Mutations in a minibinder against a DinB-like protein

The target was a DinB-like domain-containing protein from Bacillaceae.

Target sequence: MEYRSSFFVWAVLETGFFCFLFYNKRENVNGGMFMAIWERVNFTRTATVNTLEKIDEGKWDQQPEGFPNTIRWNAGHIYLVMEALMTKAAPDLETNIQKYAPFFSPGTKPSDWPDTVPSKEDIIHLLVDQQKRMQQHLDSRLSDQPANEIMIGPLKLESIDDLLNFLLFHEGMHLGVIQSQMKLV

Starting minibinder sequence: SSDDEDEVKKLITEKLVKAGSFDANDFVELLFFFFFGDDGEEGDEELAKIVARMLKKHGVDVKDFIKEYPAKSPKQRRIYRLALEAAQ

This is the structural model for those sequences.
């Protein structure tokens, strides 16, 4: 009998106990569950990078009617939010929030940028590098609590896994904005 | 959020970045307001509290911040007044 089948049947029959065993003896299933989060994170970032690669640099600063920002802003914002939340959750990671905060923090906008801004190539490199760094450093820590408490309004992020799930939502939202903007530029 | 709220968020970010002190906690405070901040008086009060906390954390007097970045609208003046009250 395969591990999955035995575990499932056991869990159904012993109602108050199966959650505990499910998490304690899940190296194959928990490994699959943790691989599922990284599969979703990696899928999402690959979609982001592939979308951005298709957009000529000259279009990255065109601001369609009705949008408060641009492709460049949204791409950098995706990078900065993950960087900022990971720095709070895992302070041992080397990050450079201060370098990019003037460009991509909430409340910033392209119309206020100085003449020199991070290029398409720079931003895509940051996104690809960030993907590799996060998996490398956090894969063994998914069940860990963030080193510092992270609250997004009423939402408390109580594990690195919770944080990554929030970041999937956040990246997906901004990728949707980028995909809308690219159709209009 | 409104243009006035975005301006306040931008200015505090600029101040703290120039001081070399803007960090992940500052970013999370502003991100929270980005998702859950609202127009109107409750939103002004929420942003003002965020501004007051961030400035205090970094040793910046709210009065000095306001002097450096004078309000340009009635809404900005309201946010600044509430930040002064929150800092007391």
């Amino acid at each position: 009998m395969e591990y999955r089948s035995s575990f499932f049947v056991w869990a159904v029959l012993e109602t108050g106990f199966f959650c505990f065993l499910f998490y304690n003896k899940r190296e194959n299933v928990n490994g699959g569950m943790f691989m599922a989060i990284w599969e979703r994170v990696n899928f999402t970032r690959t979609a982001t990078v592939n979308t951005l690669e298709k957009i000529d640099e000259g279009k990255w600063d065109q601001q369609p009617e009705g949008f408060p920002n641009t492709i460049r802003w949204n791409a950098g914002h995706i990078y900065l939010v993950m960087e900022a939340l990971m720095t709070k959750a895992a302070p041992d990671l080397e990050t450079n929030i201060q370098k990019y905060a003037p460009f991509f923090s909430p409340g910033t906008k392209p119309s206020d940028w100085p003449d020199t801004v991070p290029s398409k190539e720079d931003i895509i490199h940051l996104l690809v590098d960030q993907q590799k760094r996060m998996q490398q450093h956090l894969d063994s820590r998914l069940s860990d609590q963030p080193a510092n408490e992270i609250m997004i309004g009423p939402l408390k992020l109580e594990s690195i896994d919770d944080l990554l799930n929030f970041l999937l939502f956040h990246e997906g939202m901004h990728l949707g904005v980028i995909q809308s903007q690219m159709k209009l530029v | 959020s409104s243009d006035d709220e975005d301006e306040v968020k931008k200015l505090i970010t600029e101040k703290l970045v120039k001081a070399g002190s803007f960090d992940a906690n500052d970013f999370v405070e502003l991100l929270f307001f980005f998702f859950f901040g609202d127009d109107g008086e409750e939103g002004d009060e929420e942003l003002a509290k965020i501004v007051a906390r961030m400035l205090k954390k970094h040793g910046v007097d709210v009065k000095d911040f306001i002097k450096e970045y004078p309000a340009k609208s009635p809404k900005q003046r309201r946010i600044y007044r509430l930040a002064l009250e929150a800092a007391q």

All structures and binding outcomes here were predicted by computation, and none was measured in an experiment.

The first mutant, Phe22Leu, changed a binder loop residue that lay against target Ala101 and made a backbone hydrogen bond to target Gln98. It ranked lower than its parent, the starting design. The complex could no longer be modelled with confidence, so the leucine's contacts were unknown. A smaller aliphatic side chain may have been unable to seat the loop as the ring did.

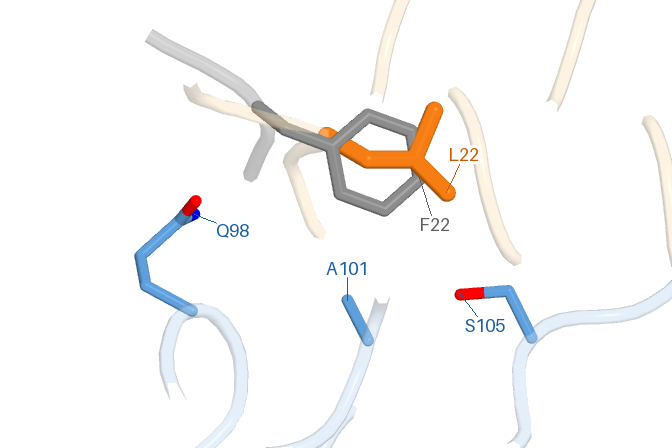
Phe22Leu beside target Gln98, Ala101 and Ser105, with the old side chain in gray, the new one in orange and target residues in blue. Dashes in these pictures mark polar contacts in a single prediction; the description keeps to bonds found in a majority of the models.

Ala24Glu altered the binder's second helix, where the alanine methyl nestled among Ala84, Thr87 and Lys88 of a target helix. Predicted binding was weaker, and no reliable placement emerged. Although Lys88 offered a possible charge partner, the site probably had too little room for glutamate.

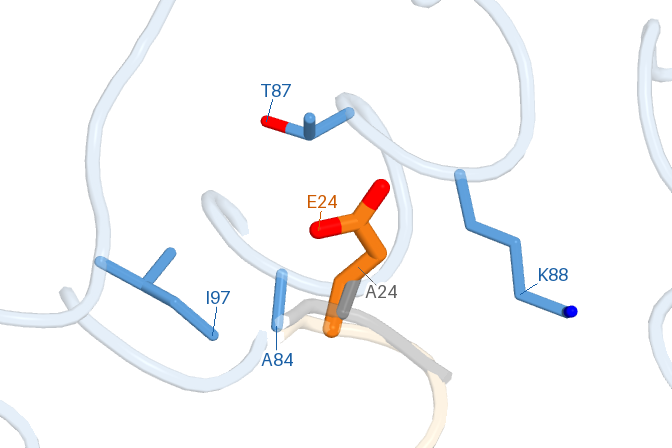
Ala24Glu with target Ala84, Thr87, Lys88 and Ile97.

Asp6Ser+Ala24Tyr replaced the same alanine along with a first-helix aspartate that touched target Gly107. The pair was a poorer predicted binder than the parent, and its position on the target was uncertain. Crowding by the tyrosine would fit the glutamate result, though the effects of the two mutations could not be separated.

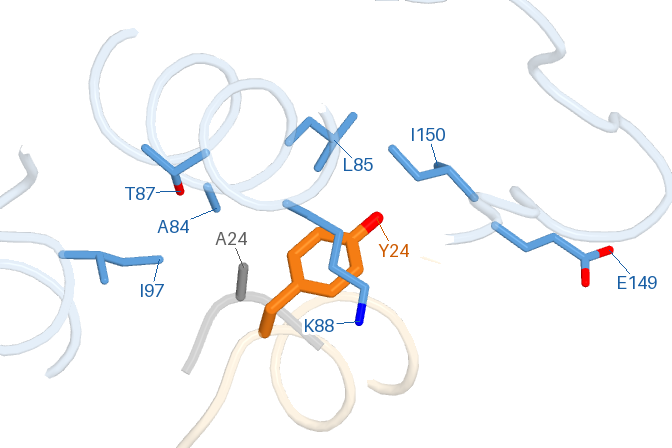
Ala24Tyr among target residues including Ala84, Thr87 and Lys88.

Leu30Glu put a charge on the second helix where leucine had rested against Pro106, in a target loop. The result was a predicted loss, with no dependable model of the complex. A proline ring offers a nonpolar surface, and covering it with a carboxylate probably cost hydration energy while giving up a hydrophobic contact.

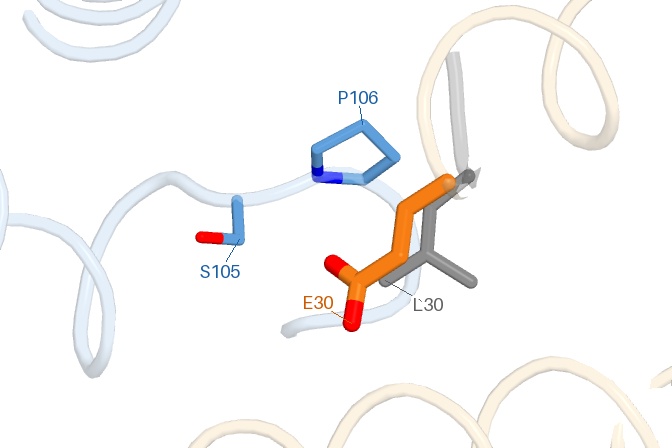
Leu30Glu next to target Ser105 and Pro106.

One helical turn along, Phe34Asp replaced a ring that also leaned on target Pro106. This brought a large predicted gain, and the mutant became the parent. Asp34 still touched Pro106, and binder Lys9 now reached that proline too, while binder Phe35 lost contact with target His170. These modest shifts did not explain so large an effect. Possibly the bulky ring had kept the binder from settling around the proline loop.

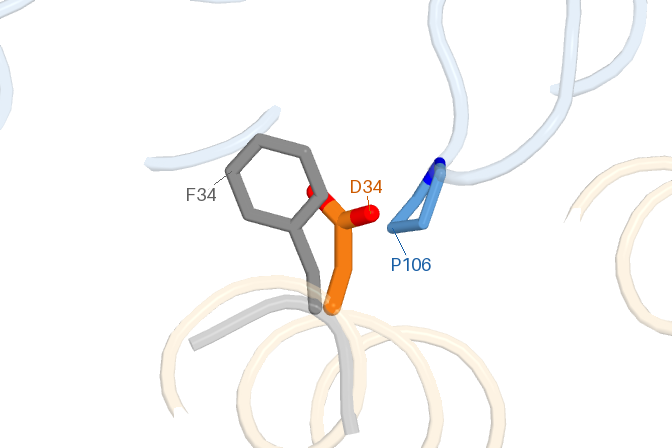
Phe34Asp beside target Pro106.

Lys10Arg exchanged one positive side chain for another on the first helix, where the lysine lay against target Asp112 in a salt bridge. The mutant was superior by the score and was carried forward with Asp34. Arginine kept the bridge and added a contact with target Thr108, while binder Asp34 slipped off Pro106. The longer side chain, with its broad guanidinium group, probably engaged the aspartate and the neighbouring loop together more easily.

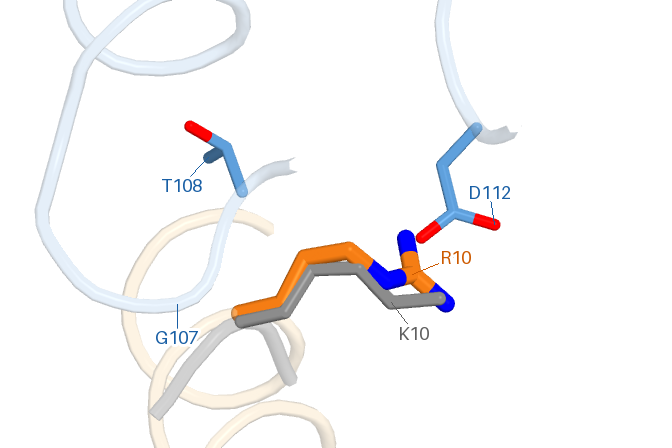
Lys10Arg with target Gly107, Thr108 and Asp112.

Phe32Leu trimmed a second-helix residue that, in this parent, touched target Ile150, Met151, Ile152 and Phe166. Predicted binding was essentially unchanged, and the parent was retained. Leucine reached only Ile152, which suggested that the ring's wider contacts brought little net benefit.

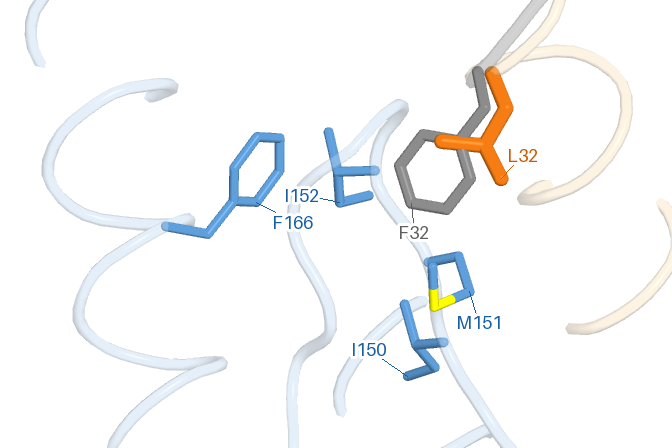
Phe32Leu near target Ile150, Met151, Ile152 and Phe166.

Leu30Phe returned to the binder leucine on target Pro106, this time keeping the position hydrophobic. It ranked far lower than the parent. Phenylalanine still touched the proline, so the contacts alone did not account for the drop. Taken with Leu30Glu, the result suggested that both nonpolar character and shape mattered here, and that a rigid ring fitted less comfortably than leucine.

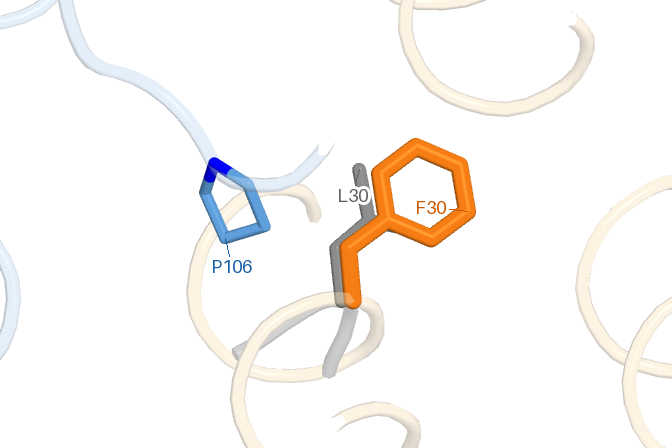
Leu30Phe beside target Pro106.

Phe22Gln+Phe32Met removed two binder rings. Phe22 now lay against target Ile97 as well as Ala101, with its backbone bonded to Gln98, and Phe32 covered the target patch around Ile152. The predicted loss was large, and the binder could not be placed reliably. Since position 32 had tolerated leucine and position 22 had not, the polar glutamine was the likelier cause, although neither mutation was tested alone.

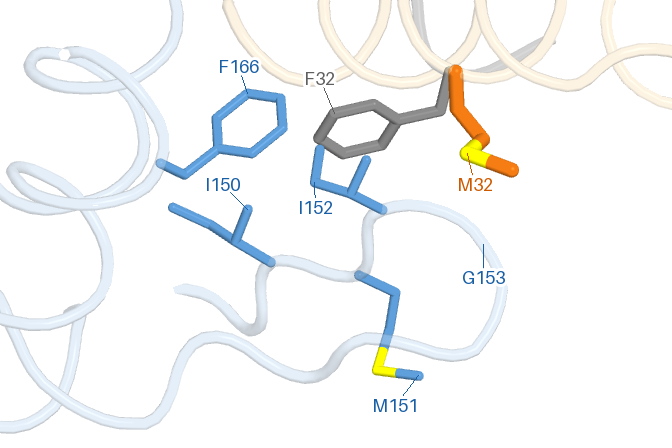
Phe32Met with target Ile150, Met151, Ile152, Gly153 and Phe166.

In Lys9Tyr+Phe22Thr, that same loop phenylalanine changed together with a first-helix lysine that ran along target Pro106 and Gly107. Predicted binding was much weaker, with no trustworthy arrangement of the two chains. The tyrosine may have contributed, but every mutant lacking Phe22 had fared poorly, consistent with a need for its ring against target Ile97 and Ala101.

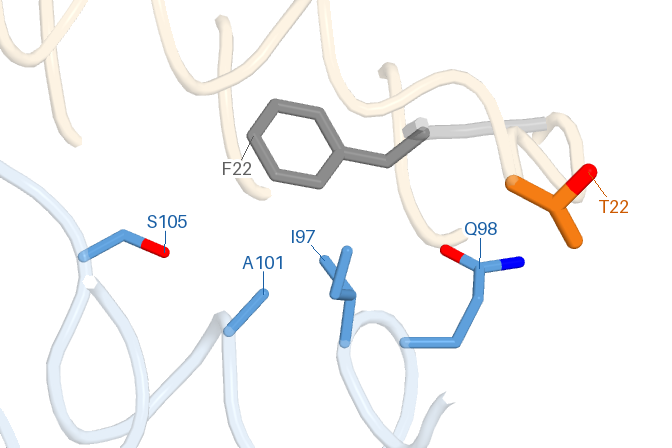
Phe22Thr, laid onto the parent's pose, with target Ile97, Gln98, Ala101 and Ser105.

Leu31Met changed a second-helix leucine that spanned target Val81 and Pro106. This mutant was inferior by the score. Methionine kept Val81 but traded the proline for target Leu85, and binder Phe32 lost touch with target Phe166. The branched leucine seemed better shaped to fill the space between the target's helix and loop than a flexible, unbranched chain.

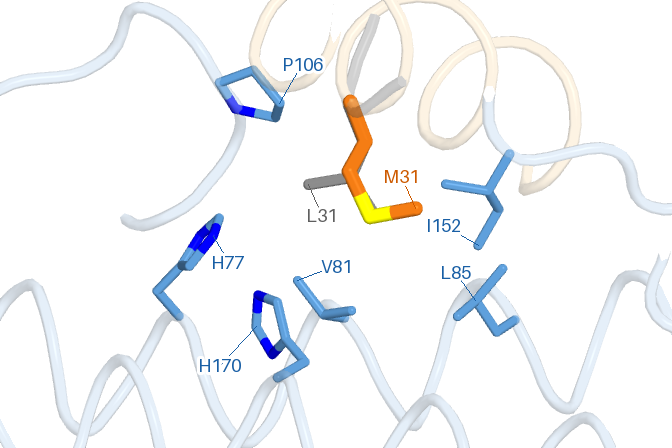
Leu31Met among target residues including Val81, Leu85 and Pro106.

Asn25Leu swapped a second-helix amide, hydrogen bonded to target Lys88, for a hydrocarbon of similar size. It was a much poorer predicted binder. Leucine lay against the lysine without the hydrogen bond, and the contacts of binder Arg10 with target Thr108 and binder Phe32 with target Phe166 also disappeared. Depriving the lysine's charged tip of a polar partner was the likely cost.

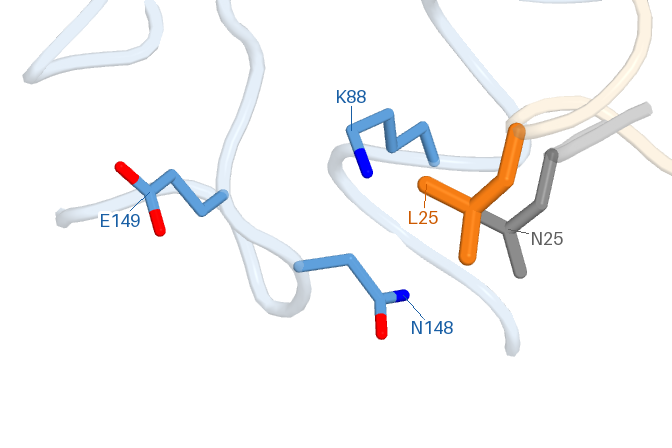
Asn25Leu with target Lys88, Asn148 and Glu149.

Phe27Trp+Phe36Val enlarged one second-helix side chain and shrank another. Phe27 sat among target Leu80, Val81, Ala84, Ser105 and Pro106, whereas Phe36 lay on the target loop at Ile152 and Gly153. The mutant ranked far lower, and its bound geometry was left unresolved. Tryptophan may have overfilled the well-enclosed site at position 27, but a contribution from the valine could not be excluded.

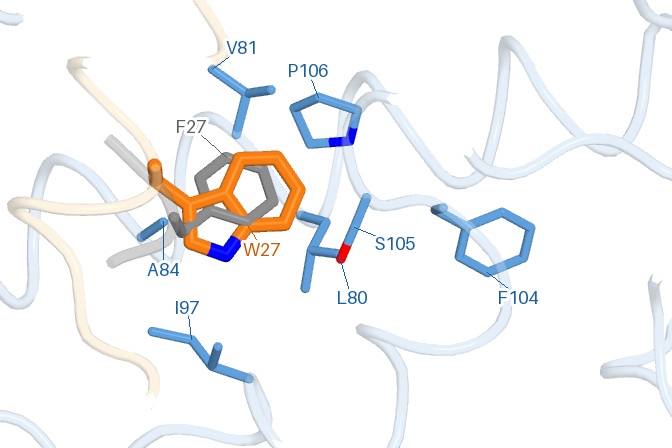
Phe27Trp among target residues including Leu80, Val81, Ala84, Ser105 and Pro106.

Lys9Met+Phe32Ile changed the binder lysine alongside target Pro106 and Gly107 and the binder ring on target Ile150, Met151, Ile152 and Phe166. Predicted binding was stronger, so both mutations joined Arg10 and Asp34 in the parent. Methionine kept the lysine's contacts, while isoleucine touched only Ile152. Binder Asp34 returned to Pro106, and binder Phe22 lost its backbone bond to target Gln98. An uncharged chain may have suited the proline surface better, and the neutral Phe32Leu result hinted in that direction, but the gain could be assigned only to the pair.

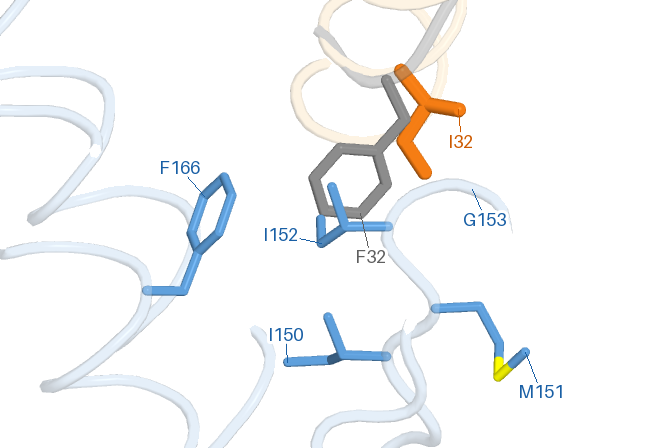
Phe32Ile near target Ile150, Met151, Ile152, Gly153 and Phe166.

Thr13His introduced a larger polar side chain on the first helix, where threonine touched target Ala101. A large predicted loss followed. Histidine nevertheless contacted target Ala101, Pro102 and Ser105, with hydrogen bonds to Ser105 and the Ala101 backbone, and binder Arg10 reached target Gly107. Against that, binder Asp6 left Gly107, binder Met9 left Pro106, and binder Gly20 lost its backbone bond to target Gln98. The ring probably made its local contacts at the expense of the fit on either side.

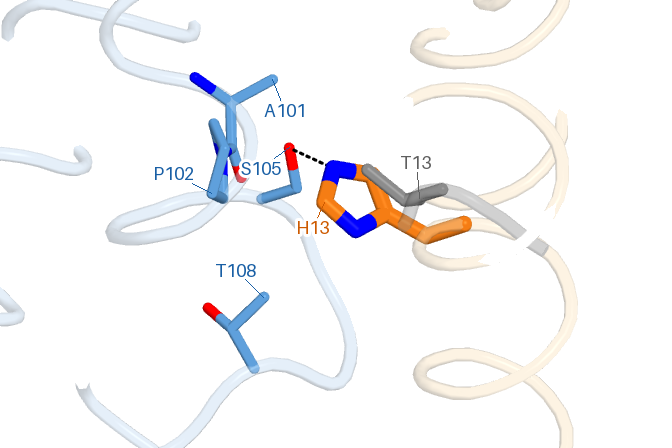
Thr13His with target Ala101, Pro102, Ser105 and Thr108.

Gly20Gln+Phe36Asp altered the binder loop glycine bonded to target Gln98 and the phenylalanine on target Ile152 and Gly153. The mutant ranked about level with the parent and was not kept. Gln20 preserved the backbone bond, while Asp36 only grazed Gly153. Binder Phe22 recovered its bond to Gln98, and binder Val28 and Phe35 gained contacts with target Ala84 and Ile152, respectively. Either the ring at position 36 contributed little, or the other changes offset its removal.

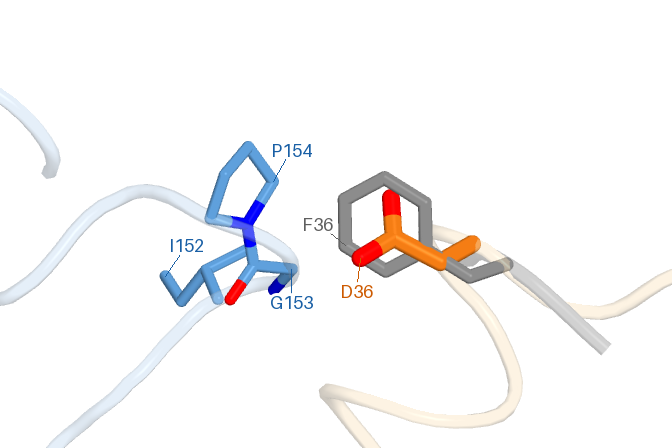
Phe36Asp beside target Ile152, Gly153 and Pro154.

Asp6Asn removed the charge from the first-helix residue touching target Gly107. It made no appreciable difference to predicted binding, and the parent stayed. Asparagine held the same contact, suggesting that the charge mattered little there.

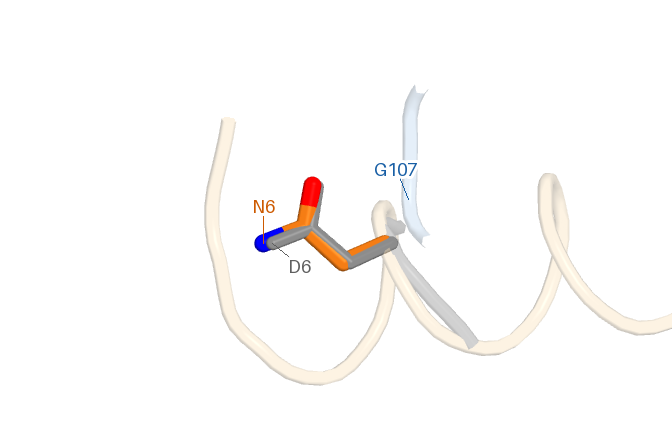
Asp6Asn next to target Gly107.

The best design overall was Lys9Met+Lys10Arg+Phe32Ile+Phe34Asp, which ranked far higher than the start and had a confidently modelled interface.

Final sequence: SSDDEDEVMRLITEKLVKAGSFDANDFVELLIFDFFGDDGEEGDEELAKIVARMLKKHGVDVKDFIKEYPAKSPKQRRIYRLALEAAQ

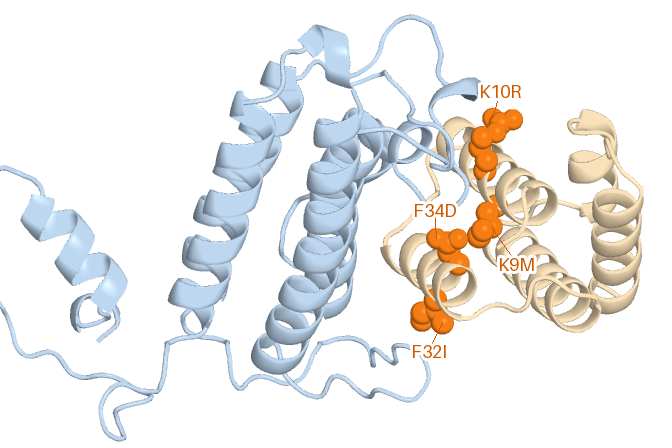
The whole final complex, with the target in pale blue, the binder in pale orange and the side chains that differ from the start as orange spheres.

Taken together, the predictions favored a closely fitted nonpolar face on the binder's second helix, set against the target helix from Leu80 to Lys88 and the loop at Pro106. On the binder, that meant a small alanine at position 24, leucines at 30 and 31, and probably phenylalanine at 27, supported by the loop ring of Phe22 against target Ile97 and Ala101. Polar residues were favored where they had clear partners, with binder Asn25 bonded to target Lys88 and binder Arg10 paired with target Asp112. Aspartate was much preferred to phenylalanine at position 34, and Met9 and Ile32 were favored as a pair.

The predictions argued against extra bulk at binder positions 13, 24 and 30, a negative charge at 24 or 30, methionine at 31, and removal of the Phe22 ring or the Asn25 amide. Positions 6 and 32 were more forgiving, as were 20 and 36 when changed together. Added contacts were no guarantee of stronger predicted binding, and the favored side chains appeared to be those that let the rest of the interface stay seated.